# Antibody Fv variants against an Exiguobacterium DUF1659 domain-containing protein

Target sequence: MTQAEEIKTSLVVVFERNDKVTPNGDAVLARRRFNGLRSDLEPQVVASIGQAIGKMLAGSYTHTEISRDFALLNA

Starting Fv (VH and VL, each numbered sequentially): VH: EVQLVQSGAEVKKPGSSVKVSCKASGYDFELYRMHWVRQAPGQGLEWIGVILPIFDPIKYNQKFKDRATLTVDKSTSTAYMELSSLRSEDTAVYYCARSKIEGGDEYLAVWGQGTLVTVSS VL: DIQMTQSPSSVSASVGDRVTITCKASQSVGNYLAWYQQKPGKSPKLLIYKANNLGSGVPSRFSDSGSGTDFTLTISSLQPEDFATYFCQQNDFSPWTFGGGTKVEIK

The two are predicted to dock like this:
Amino acid sequence: MTQAEEIKTSLVVVFERNDKVTPNGDAVLARRRFNGLRSDLEPQVVASIGQAIGKMLAGSYTHTEISRDFALLNA
Amino acid sequence: EVQLVQSGAEVKKPGSSVKVSCKASGYDFELYRMHWVRQAPGQGLEWIGVILPIFDPIKYNQKFKDRATLTVDKSTSTAYMELSSLRSEDTAVYYCARSKIEGGDEYLAVWGQGTLVTVSS
Amino acid sequence: DIQMTQSPSSVSASVGDRVTITCKASQSVGNYLAWYQQKPGKSPKLLIYKANNLGSGVPSRFSDSGSGTDFTLTISSLQPEDFATYFCQQNDFSPWTFGGGTKVEIK
């Protein structure tokens, strides 16, 4: 039986760049990834962490994403 | 009970460095930003910087960025502030303070007892 | 940096008096203002955050008003335990900055 084993959980902070717009004048989004997020955290806690980090970055915070990678084991 | 317990008073010579510790208890240390603030004798408060122990992002007051170093030890739930190239005007009580974020607002909810650093010329 | 200007620098008042302390920011900080109380030899204690939200265990005689650049802390009926220095602090822009403090003395 193939099993999925989580090998990596990351927090991604999404923010608007202050120094760029698209040709149409729309904001350009950037992402900053933080690897090794604890898997025991509720989504609202993760969002508050992302917001706290966003206040420390240059740009305008928009939202937080959770990124998870899995190994597929046992063929 | 949230508590921040700081290391004891220090007397330093000009040009040396000091490292103040702040041991936290009663909460999940990684999840809250830790600020450092100082108060020279008879003076107001001056913000030094902030660290978030999860992933160690740091922001410094530009005034201190070349001399201050904020670190944490997650295994002991301890934050550190090191200030190098000390001068007499660095004589102050140094506080750690844990913030809380509510509705996008952040405030310094819990303070350590303070650490007096005296730089004698 | 945003400069926070407090006035007065000190005030002497009697128990039961209404005391007001003003804080002016050099540019708008919206509602991102906190007030701290510091008694002699002690660390600061949070009093009010996000304009008019009382900290844990803070008596209702403490209030603030204002937004943008002009803020006022009010102690509606001064008590003996209110002898302290009070600081405003903006937390909208880095670096976070504090007012110079107002010492409240009770006669």

All structures and changes in binding described here come from computation, not measurement.

## Mutant 1

VH Arg33 goes to Ile in CDR-H1, and Val50 to Glu and Leu52 to Gln in CDR-H2. Arg33 hydrogen-bonds to the backbone of target Ala52, Arg33 and Val50 lie against target Met56, and Leu52 meets target Ile53.

One would expect this mutant to bind far more weakly than the starting design, which remains the baseline. It cannot be placed reliably on the target, perhaps because Glu and Gln bring polar groups to a hydrophobic patch.

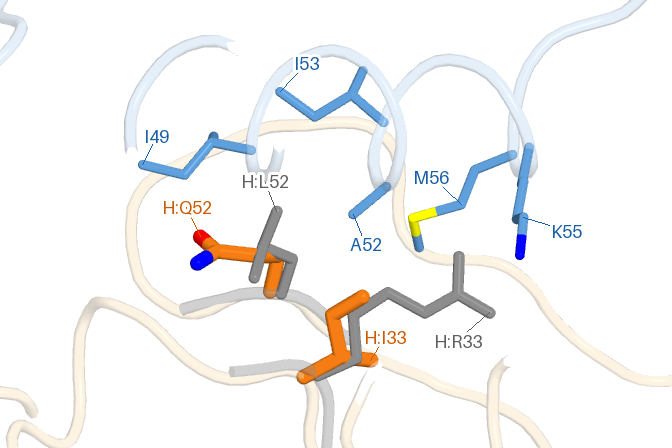
VH Arg33 to Ile and Leu52 to Gln, overlaid on the baseline pose near target Ala52, Ile53 and Met56, with old side chains gray, new ones orange and target residues blue. Here and below, any dashes link polar atoms that lie close in one sampled model; the text follows the consensus of the predictions, so the two can differ.

## Mutant 2

VH Phe55 to Thr removes a CDR-H2 ring that rests on target Leu11, Phe34, Gly36 and Leu37.

The Thr form is predicted to grip the target less tightly. Its pose is uncertain, but a small polar side chain is unlikely to cover the same surface.

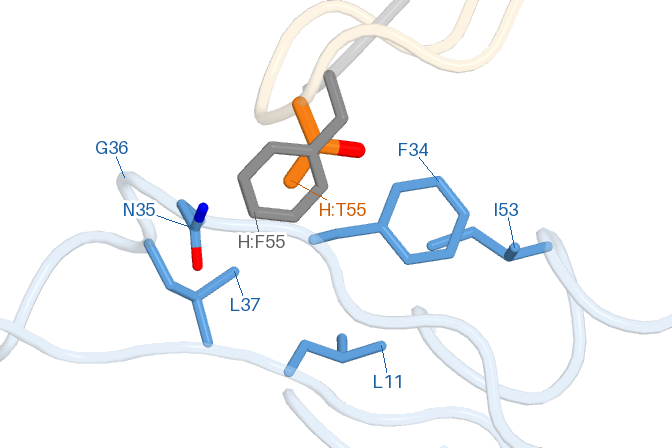
VH Phe55 to Thr beside target Leu11, Phe34, Gly36 and Leu37.

## Mutant 3

In CDR-H2, VH Ile51 goes to Trp, Leu52 to Tyr and Ile58 to Val. Both isoleucines graze target Met56, while Leu52 contacts target Ile53.

As modelled, this mutant probably binds much less strongly. No dependable pose emerges; the two aromatic rings may crowd the loop, though neither is tested alone.

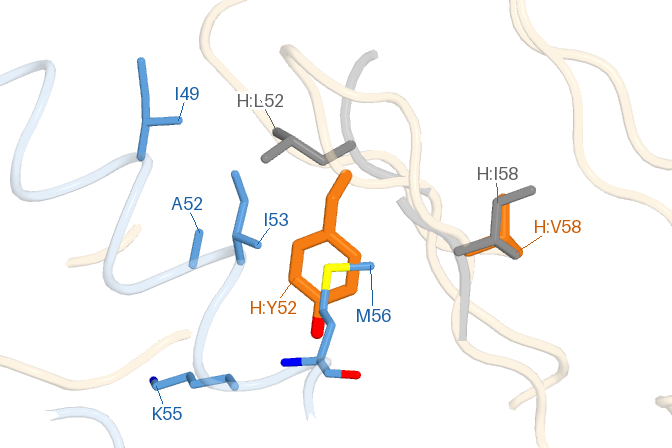
VH Leu52 to Tyr and Ile58 to Val, overlaid on the baseline pose near target Ile53 and Met56.

## Mutant 4

VH Asp28 to Asn in CDR-H1 comes with VH Ile51 to Leu. Asp28 forms a salt bridge with target Arg38, and Ile51 only brushes target Met56.

The predicted verdict on binding: much worsened. The new contacts are uncertain, but neutral Asn cannot keep the charge pair, which may explain part of the loss.

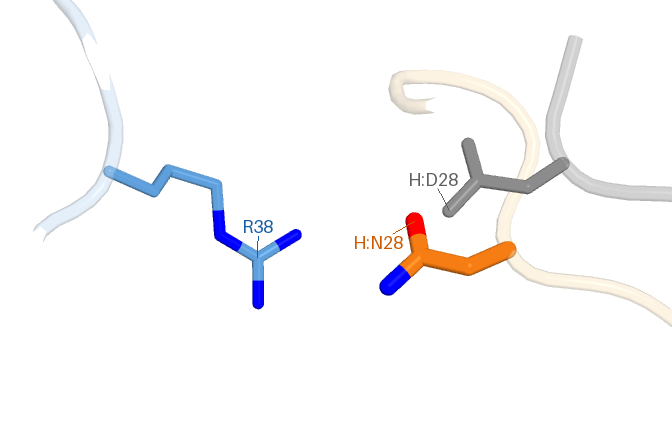
VH Asp28 to Asn beside target Arg38.

## Mutant 5

Consider VH Asp28 to Trp, which replaces an acidic partner of target Arg38 with a large neutral ring.

It is predicted to hurt binding. Trp can stack against arginine, but no trustworthy pose supports that here, and the missing charge is the likely cost.

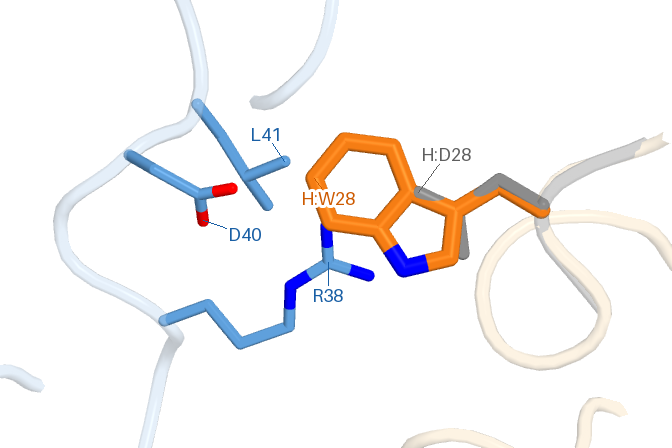
VH Asp28 to Trp, overlaid on the baseline pose near target Arg38, Asp40 and Leu41.

## Mutant 6

VH Asp28 to Asn, now alone, keeps the shape of the side chain facing target Arg38 while removing its charge.

One would expect weaker binding than the baseline. Although the pose is unresolved, this suggests that the charge itself matters. The larger drop in mutant 4 implies that VH Ile51 to Leu adds its own penalty there.

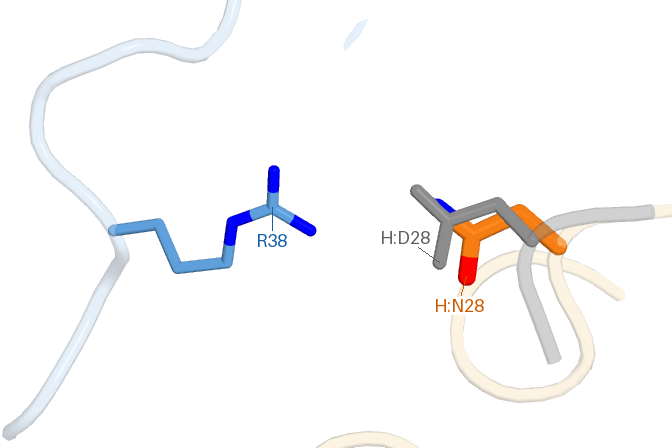
The single substitution VH Asp28 to Asn near target Arg38.

## Mutant 7

VH Ile58 goes to Thr, VH Glu102 to Asp in CDR-H3, and VL Trp96 to Tyr in CDR-L3. Ile58 grazes target Met56; the other two have no lasting target contact.

This form is predicted to grip more tightly and becomes the baseline. Thr58 still grazes Met56, Tyr96 brushes target Lys55, and Asp102 has no steady partner. VH Ile101 now settles against target Ser48 and Ile49, while VH Arg33 loses its hydrogen bond and its packing on Met56. The gain may reflect a better seating of CDR-H3 on the target helix, with no single substitution clearly responsible.

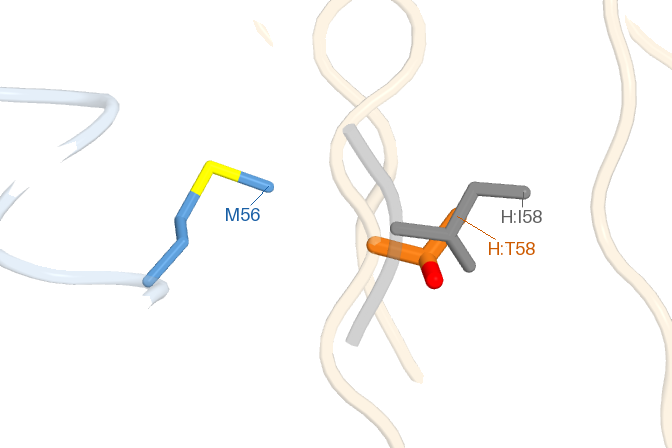
VH Ile58 to Thr beside target Met56.

## Mutant 8

VH Val50 goes to Ala, Phe55 to Tyr and, in CDR-H3, Glu106 to Asp. Val50 and Glu106 lightly touch target Met56 and Lys55 respectively, and Phe55 covers the patch around target Phe34.

This mutant is expected to bind far less strongly. Without a reliable pose the cause is open, but Tyr may bury an unpaired hydroxyl, and the shorter side chains may fall out of reach.

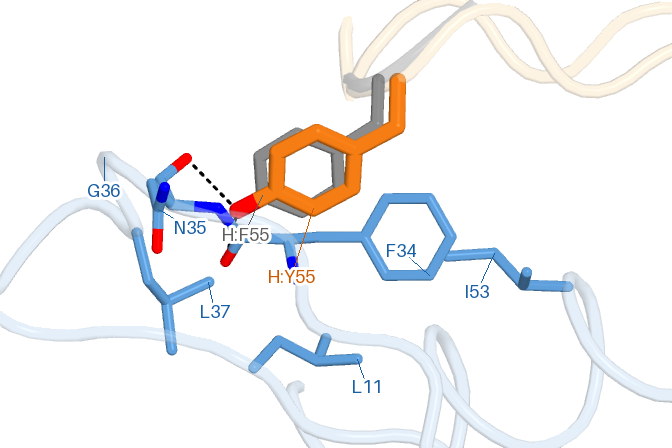
VH Phe55 to Tyr among target Leu11, Phe34, Gly36 and Leu37.

## Mutant 9

VH Gly103 to Pro alters a CDR-H3 residue that just reaches target Gln51.

The predicted verdict on binding: improved, so Pro103 joins the baseline. Its ring lies against Gln51, and VH Glu106 gains a salt bridge to target Lys55, although VH Leu31 loses contact with target Ile49. Proline adds surface and restricts the backbone, which may hold the loop in a suitable shape.

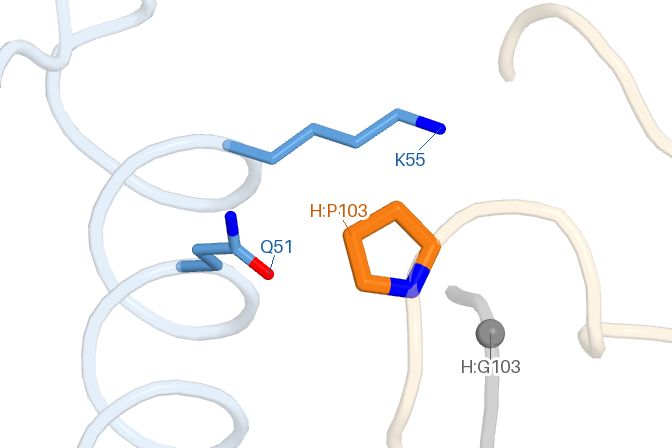
VH Gly103 to Pro near target Gln51 and Lys55, with the previous binder overlaid on the new pose.

## Mutant 10

VH Leu52 goes to Val, Ile54 to Tyr and Lys59 to Phe, all in CDR-H2. In this baseline Leu52 rests on target Met56, Ile54 rests on target Ile49, and Lys59 skims Met56.

Together the substitutions are predicted to hurt binding badly. No convincing pose is found; the altered shapes may fit poorly against the helix.

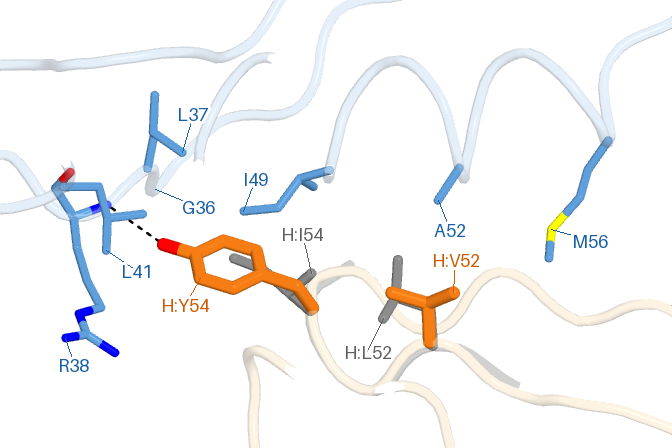
VH Ile54 to Tyr and Leu52 to Val near target Leu37, Ile49 and Met56.

## Mutant 11

VH Asp28 goes to Glu and Leu31 to Tyr in CDR-H1. Asp28 pairs with target Arg38, and Leu31 leans on target Leu41.

One would expect this mutant to bind more weakly than the baseline. Glu28 hardly reaches Arg38, and VH Glu30 also loses its salt bridge to that residue. Tyr31 contacts target Ile49 and VH Arg33 meets target Ala52, apparently without compensating. Keeping the charge seems insufficient when the loop's geometry changes.

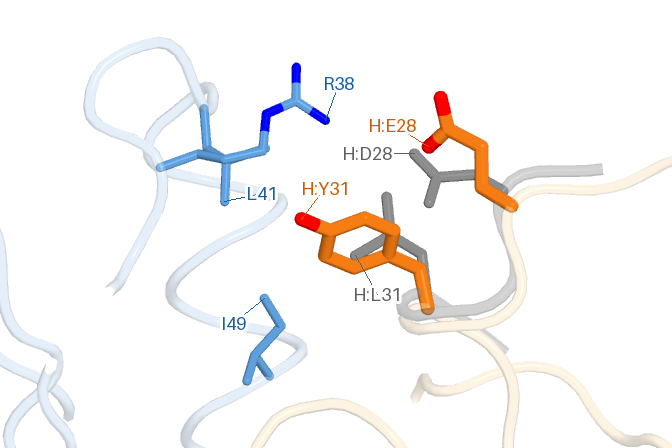
VH Leu31 to Tyr and Asp28 to Glu near target Arg38, Leu41 and Ile49.

## Mutant 12

VH Phe55 to Thr is applied to the current baseline, where the ring still covers target Leu11, Phe34, Gly36 and Leu37.

The Thr form is predicted to grip far less tightly. Thr55 contacts only target Phe34 and Ile53, VH Ile54 picks up Leu37, and VH Glu30 loses its bridge to target Arg38. Thr appears too small to stand in for the ring.

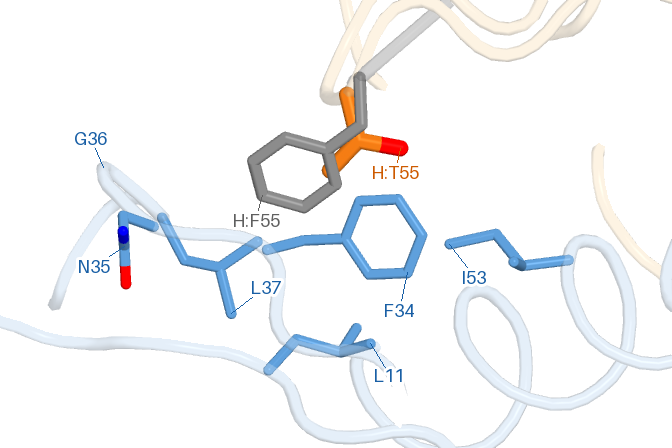
VH Phe55 to Thr near target Leu11, Phe34, Leu37 and Ile53.

## Mutant 13

VH Arg33 goes to Leu and VL Tyr96 to Val. Arg33 makes only glancing contact with target Ala52 and Met56, as Tyr96 does with target Lys55.

This mutant is predicted to bind more strongly and becomes the baseline. Leu33 merely brushes Met56, and Val96 has no steady contact. However, Lys55 gains a backbone hydrogen bond with VL Asn91 and packing from VL Phe93, while VH Pro57 reaches target Ile53. Less bulk and less positive charge nearby may let Lys55 approach CDR-L3.

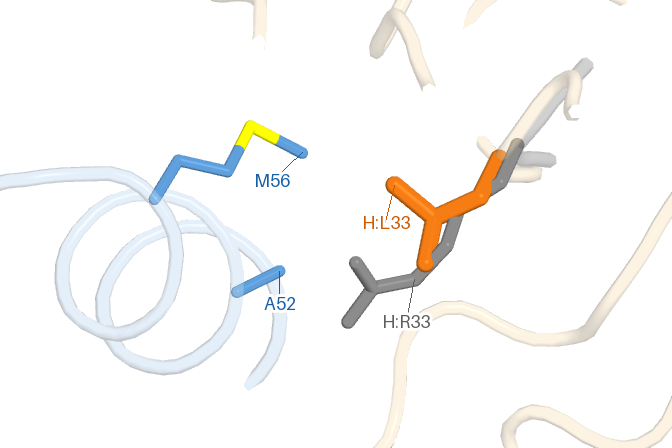
VH Arg33 to Leu beside target Ala52 and Met56.

## Mutant 14

VH Val50 goes to Leu, Pro57 to Gln and Ile101 to Trp. Val50 skims target Met56, Pro57 in CDR-H2 covers target Ile53 and Met56, and Ile101 lies on target Ser48 and Ile49.

The predicted verdict on binding: much worsened. Yet all three new residues make more contact, with Trp101 adding target Val45 and Ala52. VH Phe55 loses target Gly36 and VL Phe93 loses target Lys55, so extra bulk may shift the fit, but the contacts explain the large drop poorly.

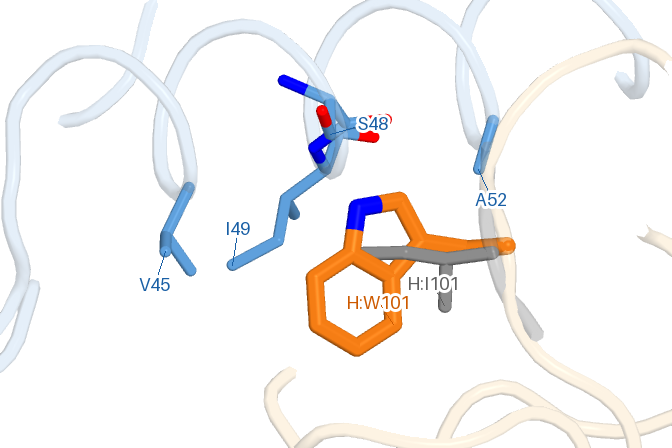
VH Ile101 to Trp against target Val45, Ser48, Ile49 and Ala52.

## Mutant 15

Take VH Val50 to Ser with Ile54 to Glu. Val50 lightly touches target Met56, and Ile54 sits against target Ile49.

The pair is predicted to hurt binding severely. Both contacts persist and VH Leu33 closes on Met56, but VL Asn91 and Phe93 lose their hold on target Lys55. Placing a carboxylate against hydrophobic Ile49 is a plausible cost, though Ser50 may contribute.

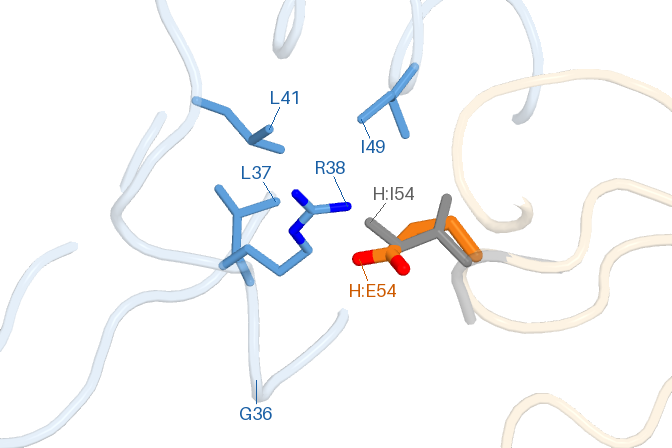
VH Ile54 to Glu near target Leu37, Arg38, Leu41 and Ile49.

## Mutant 16

VH Phe55 goes to Gln and Pro103 to Tyr. Phe55 spans target Leu11, Phe34, Gly36 and Leu37, and Pro103 rests on target Gln51.

One would expect far weaker binding than the baseline. Gln55 contacts target Phe34 and Ile53, as Thr did, and VH Ile54 reaches Leu37. Tyr103 lies on target Lys55, which loses its interactions with VL Asn91 and Phe93. Both regions seem disturbed, and their shares cannot be separated.

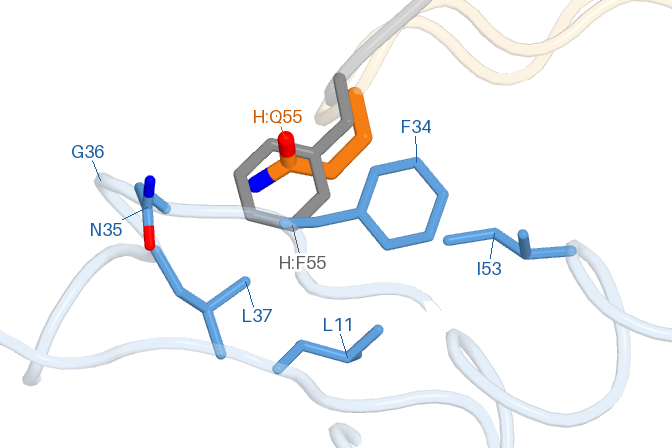
VH Phe55 to Gln near target Leu11, Phe34, Leu37 and Ile53.

## The best design and what the target wants

Mutant 13 is the best design, with much stronger predicted binding than the start. It carries VH Arg33 to Leu, Ile58 to Thr, Glu102 to Asp and Gly103 to Pro, plus VL Trp96 to Val.

Final Fv: VH: EVQLVQSGAEVKKPGSSVKVSCKASGYDFELYLMHWVRQAPGQGLEWIGVILPIFDPTKYNQKFKDRATLTVDKSTSTAYMELSSLRSEDTAVYYCARSKIDPGDEYLAVWGQGTLVTVSS VL: DIQMTQSPSSVSASVGDRVTITCKASQSVGNYLAWYQQKPGKSPKLLIYKANNLGSGVPSRFSDSGSGTDFTLTISSLQPEDFATYFCQQNDFSPVTFGGGTKVEIK

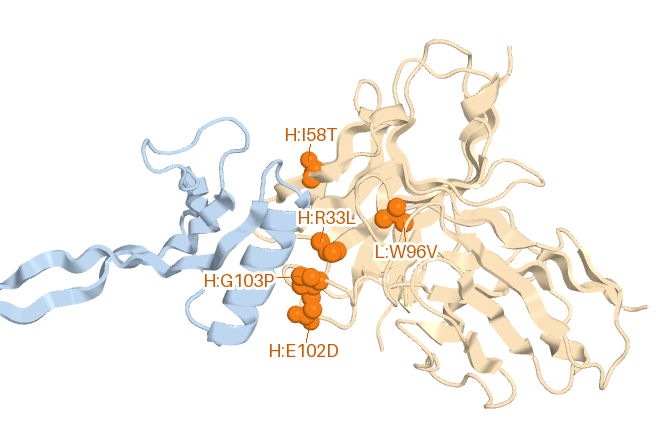
The final complex, with the target pale blue, the binder pale orange and side chains that differ from the start as orange spheres.

The predictions favor a hydrophobic CDR-H2 flanked by acidic residues. Single substitutions give the clearest support to three VH positions: Phe55 on the patch around target Phe34, Asp28 at target Arg38, and Pro103 against target Gln51.

In the final model, nonpolar VH Leu31, Ile54, Pro57 and Ile101 cover target Leu41, Ile49, Ile53 and Met56, with VH Lys59 also against Met56. VH Glu30 adds a salt bridge to Arg38, and VH Asp102 hydrogen-bonds to target Ser48. Target Lys55 is held by VH Glu106, VL Asn91 and VL Phe93, an arrangement favored when VH position 33 and VL position 96 together carry smaller aliphatic side chains.

The predictions argue against neutralizing VH Asp28 or replacing VH Phe55 with a smaller polar residue. On the less direct evidence of combined substitutions, they also disfavor polar groups at VH positions 50, 52 and 54, and larger rings against the target helix, even where these add contacts.